# Substitution Notes for a 65-Residue Minibinder Against NusB

The target was the transcription antitermination protein NusB from Staphylococcaceae.

Target sequence: MKRHEQRKKAFQLLFQTDKNVVELKEARFYEVYQTETFVKSVVDYYIHNQEKVNDEISRYLTGYTIERISKVERNILRLAVSELQSHGAPVKVVIDEAIKLAKNYGDKDSHRFVNGVLKNFAVQNEG

Starting binder sequence: SDTPEDIIARGVKALLYKLRREGLSKEEAFAEARRIMREKLKGSPEALEILEFVINFFLVSGVIQ

Co-folded model of the target and the binder:
């Protein structure tokens, strides 16, 4: 399975399990979580670091809480930040993939929104 | 980067927006988009399964208003 597809499955798992609406082992594509090491490790990172990941995203949400942005947008951001923090992937690659997810699954402006949030993580990587 | 799922997702989304602009209610737009896409994808059980997932994704996500 290519890394682009692995990211998409990880997003879909986070989306389905958001607010515990669906249990992880009952989610569609759970077998991908079980078999693809990248998917398992990014999803597990988010599950074990939810407060940290959501707090970091929230630092760049002007006037919004993370619960008030769209379910699609917040779970794209959660995937992106979790990959950055668990795998040290190049920020540009993570941003480009997040934009693709937003273009497929978000509203017409979601890709601009996720880009605007995630570019702040590129600035932080100068440290 | 264009998997069958990516193509179906973008196609369904574009069709839903178009039907909403034409004045169909949300419920009507989803029913009509599903009907159109099922006809286009008949003959591929894999594509039809992807379609049902994508339709449900957009219903649950609230992206189409």
């Amino acid at each position: 399975m290519k890394r682009h597809e692995q990211r998409k499955k990880a997003f879909q798992l986070l989306f389905q399990t958001d607010k515990n609406v669906v249990e992880l082992k009952e989610a569609r594509f759970y077998e991908v979580y079980q078999t693809e090491t990248f998917v398992k490790s990014v999803v597990d990172y988010y599950i074990h670091n939810q407060e940290k990941v959501n707090d970091e995203i929230s630092r760049y949400l002007t006037g919004y809480t993370i619960e008030r942005i769209s379910k699609v947008e917040r779970n794209i951001l959660r995937l992106a930040v979790s990959e950055l923090q668990s795998h040290g992937a190049p920020v540009k690659v993570v941003i480009d993939e997040a934009i693709k997810l937003a273009k497929n699954y978000g509203d017409k402006d979601s890709h601009r929104f996720v880009n605007g949030v995630l570019k702040n993580f590129a600035v932080q990587n100068e440290g | 980067s264009d998997t069958p799922e990516d193509i179906i997702a973008r196609g369904v989304k574009a069709l839903l927006y178009k039907l909403r602009r034409e004045g169909l209610s949300k419920e009507e737009a989803f029913a009509e988009a599903r009907r159109i896409m099922r006809e286009k994808l008949k003959g591929s059980p894999e594509a039809l399964e992807i379609l049902e997932f994508v339709i449900n994704f957009f219903l649950v996500s609230g992206v189409i208003q």

Every structure and ranking described here was computed by a structure prediction model, and none has been tested by experiment.

## 1. P4L + A14E

The first candidate carried two substitutions in helix 1 of the binder, P4L + A14E, and it ranked better than the starting design. Both became part of the template. Neither P4 nor A14 had a steady contact with the target, and neither did L4 or E14. The one recorded change at the interface was a loss: the binder's R10 no longer rested against the target's N104. The contacts therefore do not explain the gain, and because the two substitutions were made together, neither can be credited alone.

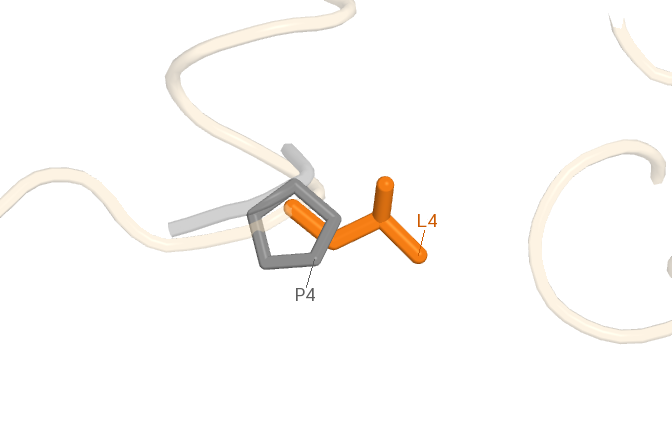
Close-up of P4L, with the old side chain in gray and the new one in orange; no target residue (blue) lies close enough to be drawn. The close-ups each come from a single predicted structure, whose polar contacts are dashed; the description keeps to bonds found in a majority of the models.

## 2. D6E

D6E, in helix 1 of the binder, was predicted to be harmful, so the template kept D6. In the template, D6 formed a hydrogen bond to the target's H4 and a salt bridge with its K8. E6 kept both, added a hydrogen bond to N104 and lay against K8. The binder's F57 also gained contact with Q12. On contacts alone this looked at least as good, so they do not account for the lower rank. Glutamate has the same charge as aspartate but is longer, and the extra length may have suited this site less well.

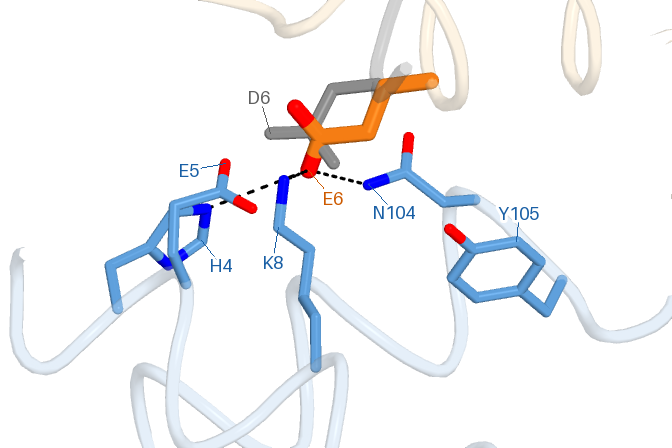
Close-up of D6E beside target residues H4, E5, K8, N104 and Y105.

## 3. E5R

With E5R, also in helix 1, predicted affinity decreased sharply, and the substitution was dropped. The binder's E5 had formed salt bridges with the target's K8 and K9 and a hydrogen bond to Q12, although it also sat near a like charge, the target's own E5. For R5 the model gave no reliable placement. The likely reason is charge: arginine is positive, so it would have swapped attraction to the two lysines for repulsion.

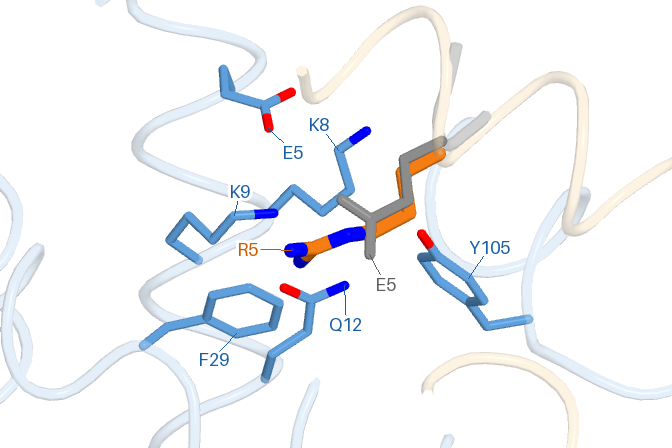
Close-up of E5R, laid onto the earlier design's pose, with target residues E5, K8, K9, Q12, F29 and Y105.

## 4. K13M

K13M ranked far worse than the template and was not kept. K13 sits in helix 1, where its side chain formed hydrogen bonds to the target's backbone at K103 and G106. M13 had no trustworthy predicted position. Methionine is close to lysine in length but has no charge and cannot form such hydrogen bonds, which probably explains much of the loss.

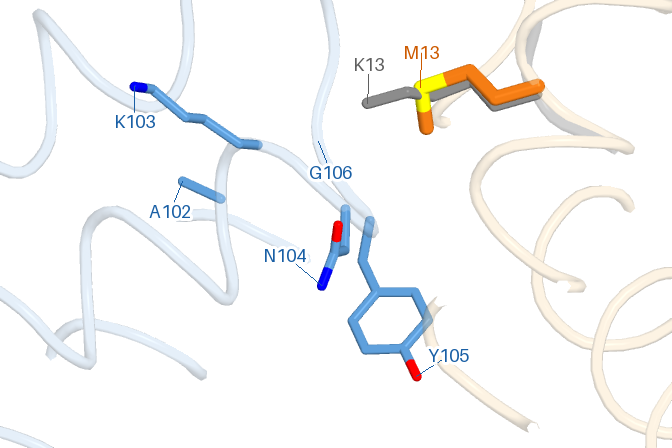
Close-up of K13M, laid onto the earlier design's pose, with target residues A102, K103, N104, Y105 and G106.

## 5. D6S

D6S returned to position 6 in helix 1 and was predicted to be strongly harmful; D6 stayed in the template. The aspartate had paired with the target's K8 through a salt bridge and with H4 through a hydrogen bond. The model could not place S6 with confidence. Serine is polar but uncharged, so it could not have kept the salt bridge to K8, and this is the likeliest reason for the fall.

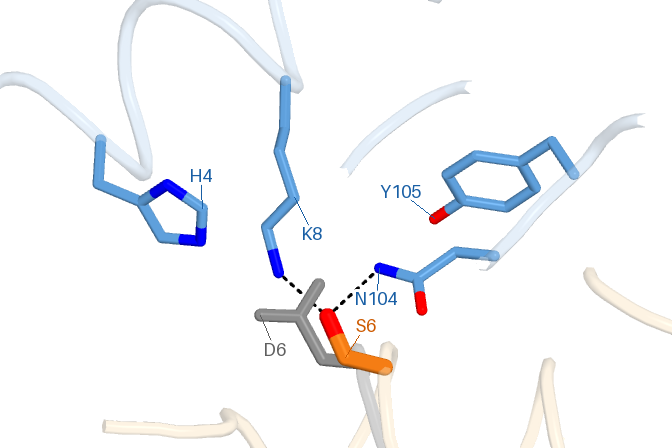
Close-up of D6S beside target residues H4, K8, N104 and Y105.

## 6. F58M

The next candidate, F58M, changed helix 3, and its predicted affinity was much lower than the template's. F58 had rested against the target's Y105, one aromatic ring beside another. M58 is also hydrophobic, but its predicted position was unreliable. The result suggests that hydrophobic character was not enough here and that the aromatic ring mattered.

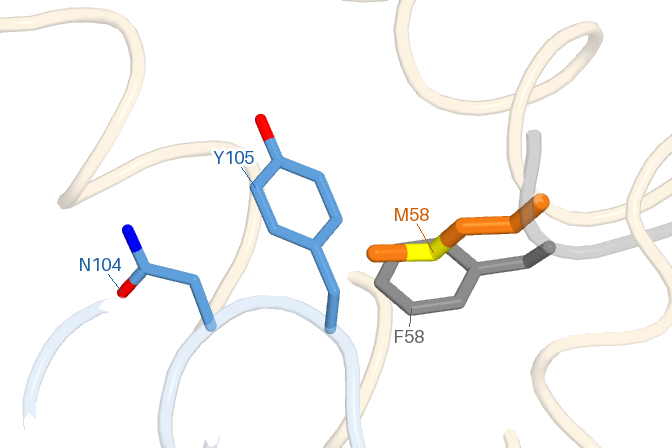
Close-up of F58M beside target residues N104 and Y105.

## 7. V60T

V60T, in helix 3, ranked worse than the template, and V60 was retained. The valine had lain against the target's F15, while T60 made only marginal contact with it. Elsewhere, the binder's E5 gained a hydrogen bond to Y105, which did not make up the difference. Threonine is similar in size to valine but more polar, so it was probably a poorer neighbor for a phenylalanine ring.

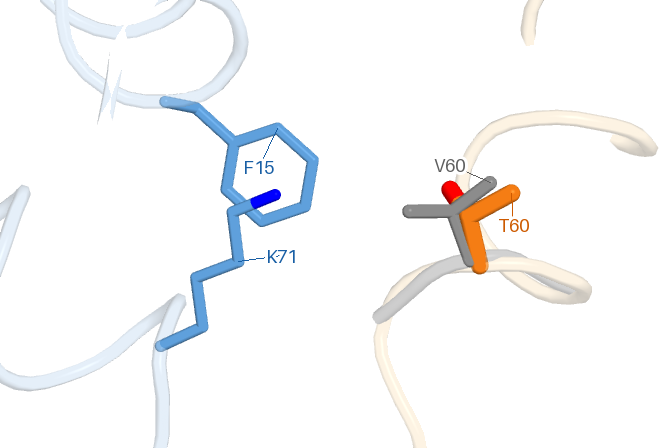
Close-up of V60T beside target residues F15 and K71.

## 8. E49D + F57S

E49D + F57S, both in helix 3, ranked far worse than the template, and neither was kept. E49 had formed a salt bridge with the target's R28. F57 had touched F11, F15, V72 and Y105, a largely hydrophobic group. Neither D49 nor S57 could be placed confidently. Replacing a large aromatic side chain with a small polar one would be expected to cost much of that contact, but the shorter acid at position 49 may have contributed too, and this candidate cannot separate them.

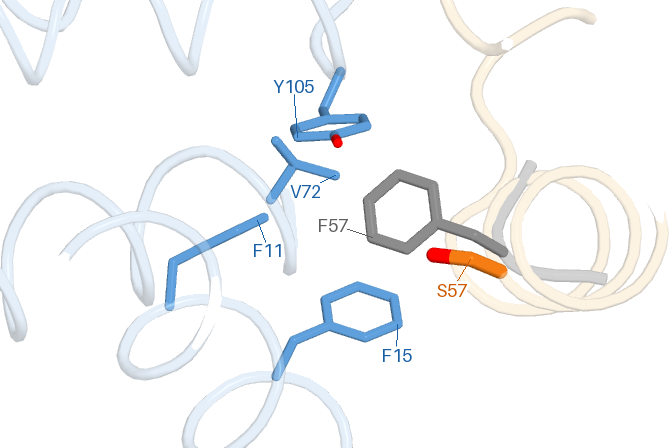
Close-up of F57S, laid onto the earlier design's pose, with target residues F11, F15, V72 and Y105.

## 9. E5Q

E5Q, in helix 1, was predicted to be harmless: the candidate ranked about level with the template, which was left unchanged. Q5 gave up the salt bridges to the target's K8 and K9 and the hydrogen bond to Q12, but formed a new one to Y105. Around it, the binder's D6 gained a hydrogen bond to Y105 and contact with K8 while losing its bond to H4, and R10 regained contact with N104. These gains may have offset the lost charge pairing.

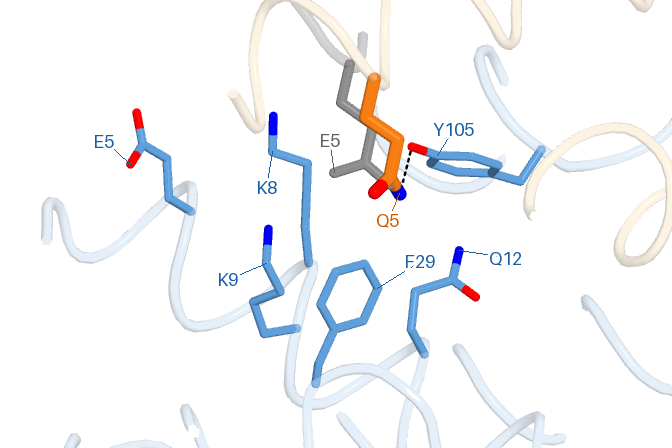
Close-up of E5Q beside target residues E5, K8, K9, Q12, F29 and Y105.

## 10. K13R

K13R kept the positive charge in helix 1, yet it ranked far worse than the template and was rejected. The K13 side chain had bonded to the target's backbone at K103 and G106; R13 bonded at G106 and D107 instead. The loss of the K103 bond may have contributed, but a contact list this similar does not explain so large a drop.

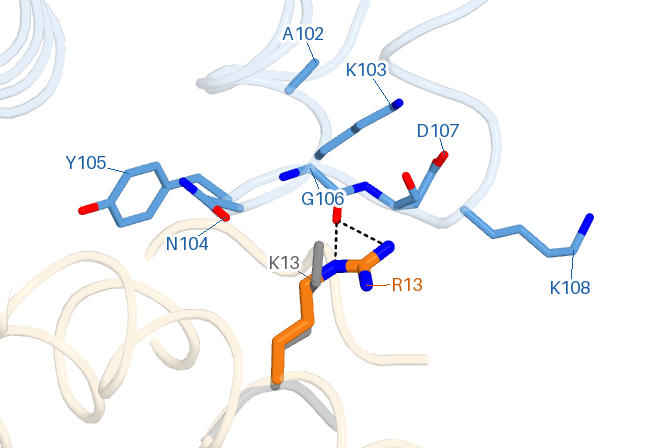
Close-up of K13R beside target residues A102, K103, N104, Y105, G106, D107 and K108.

## 11. K26L

K26L lies in helix 2, and with it predicted affinity increased. It joined P4L and A14E in the template. Neither K26 nor L26 touched the target, so any benefit had to be indirect. The binder's E5 gained a hydrogen bond to Y105, A9 came against N104 and R10 against K103, while V60 lost its contact with F15. The contacts do not show how a residue away from the interface produced these shifts.

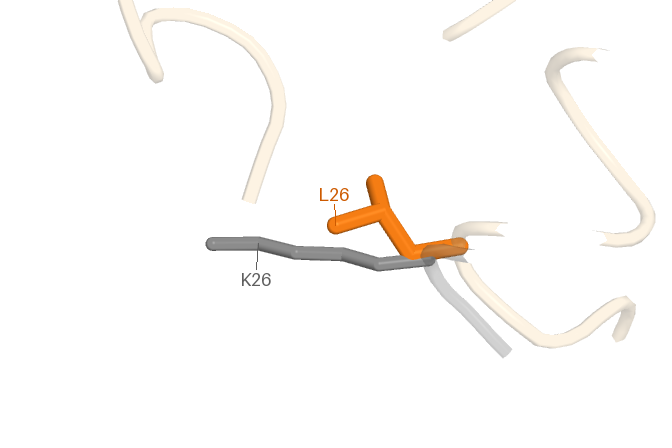
Close-up of K26L; no target residue lies close enough to be drawn.

## 12. T3W + S61I

T3W + S61I paired a loop position near the start of the binder with one in helix 3. The candidate ranked far worse, and the template kept T3 and S61. T3 had formed a hydrogen bond to the target's K8, and S61 had sat against F15. Neither new side chain had a dependable predicted position. Both were larger and more hydrophobic than the ones they replaced, so crowding is possible, but the pair does not show which substitution did the harm.

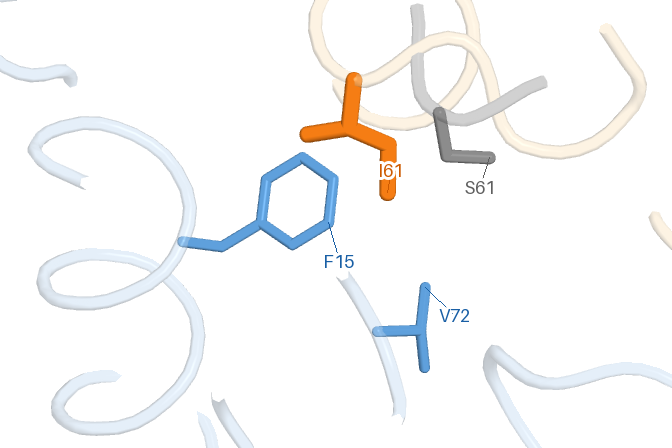
Close-up of S61I beside target residues F15 and V72.

## 13. F58L

F58L, in helix 3, was predicted to be strongly harmful, and F58 remained. The phenylalanine had rested against the target's Y105, whereas L58 scarcely reached it. As with methionine at this position, a hydrophobic side chain without an aromatic ring appeared to be a poor substitute.

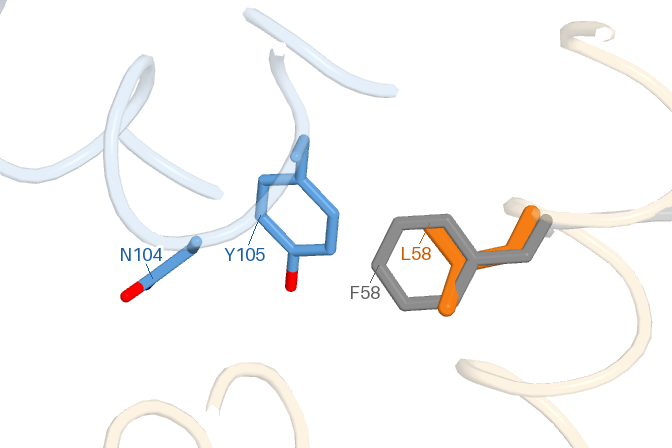
Close-up of F58L beside target residues N104 and Y105.

## 14. F58K

F58K placed a charged side chain at the same site, and the candidate ranked far worse than the template. The contact between F58 and the target's Y105 was replaced by a lysine that the model could not place reliably. Lysine has neither the ring nor the hydrophobic character of phenylalanine, which probably explains the result.

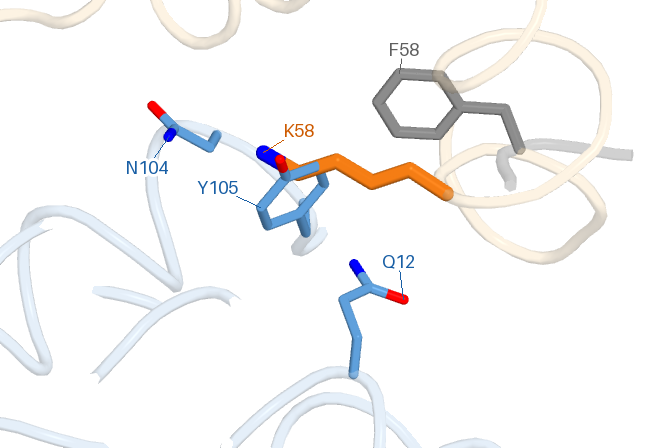
Close-up of F58K, laid onto the earlier design's pose, with target residues Q12, N104 and Y105.

## 15. K13R + F53Y

K13R + F53Y joined a helix 1 substitution to one in helix 3, and predicted affinity fell far below the template's. R13 touched K103 but again bonded to the target's backbone at G106 and D107, not at K103 and G106. Y53 kept the contacts of F53 with Q12, R28 and F29 and added a hydrogen bond to Q12. The binder's D6 lost contact with N104. K13R alone had already ranked far worse on an earlier template, so it may account for this result, but the effect of F53Y remained unresolved.

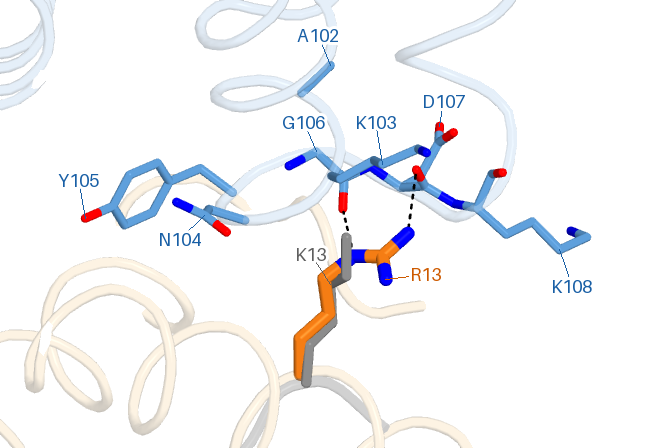
Close-up of K13R beside target residues A102, K103, N104, Y105, G106, D107 and K108.

## 16. E5Q

E5Q was tried again, now on the template containing K26L, and this time it ranked worse. E5 already had a hydrogen bond to the target's Y105 in this template, along with salt bridges to K8 and K9. Q5 kept the first and lost the others. V60 regained contact with F15, but A9 and R10 lost theirs with N104 and K103. With the Y105 bond already present, glutamine probably had less to offer in return for the lost charge.

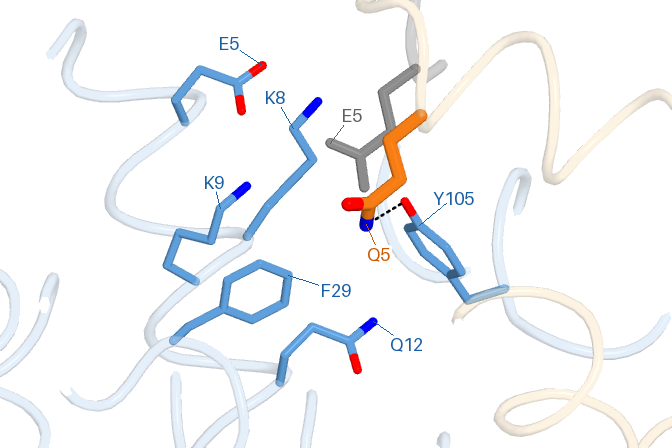
Close-up of E5Q beside target residues E5, K8, K9, Q12, F29 and Y105.

## 17. T3D

T3D, in the loop before helix 1, was predicted to be helpful, and it entered the template. T3 had formed a hydrogen bond to the target's K8; D3 formed a salt bridge with it instead. The binder's D6 also gained contact with H4, and its E5 no longer sat close to the target's E5. A negative charge facing a lysine is a plausible reason for the gain.

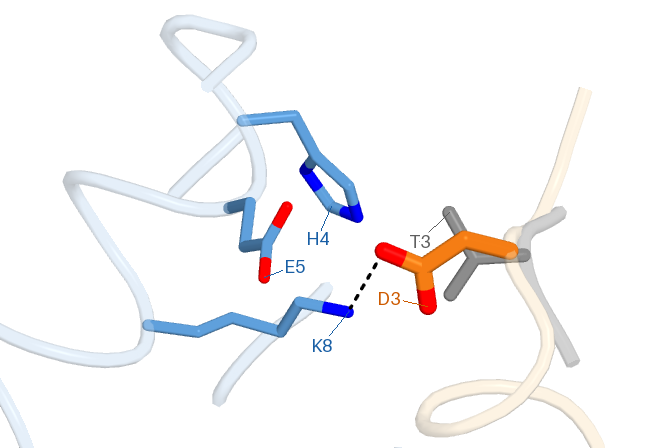
Close-up of T3D beside target residues H4, E5 and K8.

## Resulting design

The best design carried P4L, A14E, K26L and T3D, and its predicted affinity was far higher than that of the starting design.

Final binder sequence: SDDLEDIIARGVKELLYKLRREGLSLEEAFAEARRIMREKLKGSPEALEILEFVINFFLVSGVIQ

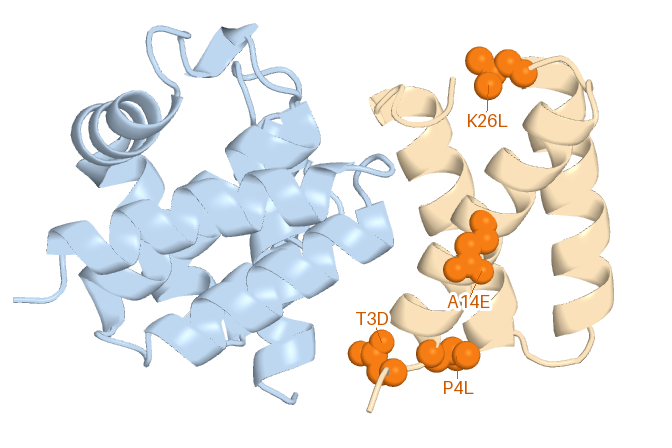
The whole final complex, with the target in pale blue, the binder in pale orange and the side chains that differ from the start as orange spheres.

## What this target wants from a binder

The predictions favor an acidic cluster at the start of the binder, facing the target's K8 and K9. Position 3 favored aspartate over threonine. Position 5 favored glutamate: arginine was strongly disfavored, while glutamine ranged from neutral to harmful depending on the template. Position 6 favored aspartate, with glutamate worse and serine much worse.

Position 13 favored lysine, which bonded to the target's backbone at K103 and G106. Neither methionine nor arginine replaced it, so positive charge alone was not enough.

On helix 3, position 58 favored phenylalanine against Y105; methionine, leucine and lysine all ranked far worse. Position 57 probably needs a large hydrophobic side chain among F11, F15, V72 and Y105, though its only test was paired with E49D. Valine was preferred to threonine at position 60, but its contact with F15 was not essential, since K26L ranked better without it. The cases for E49 opposite R28, F53 near F29 and a small residue at position 61 rest on contacts or paired substitutions, and remain tentative.

The predictions advise against placing positive charge near K8 and K9, or losing the aromatic ring beside Y105. They also suggest that positions away from the interface deserve attention, since K26L, and P4L with A14E, ranked better without touching the target.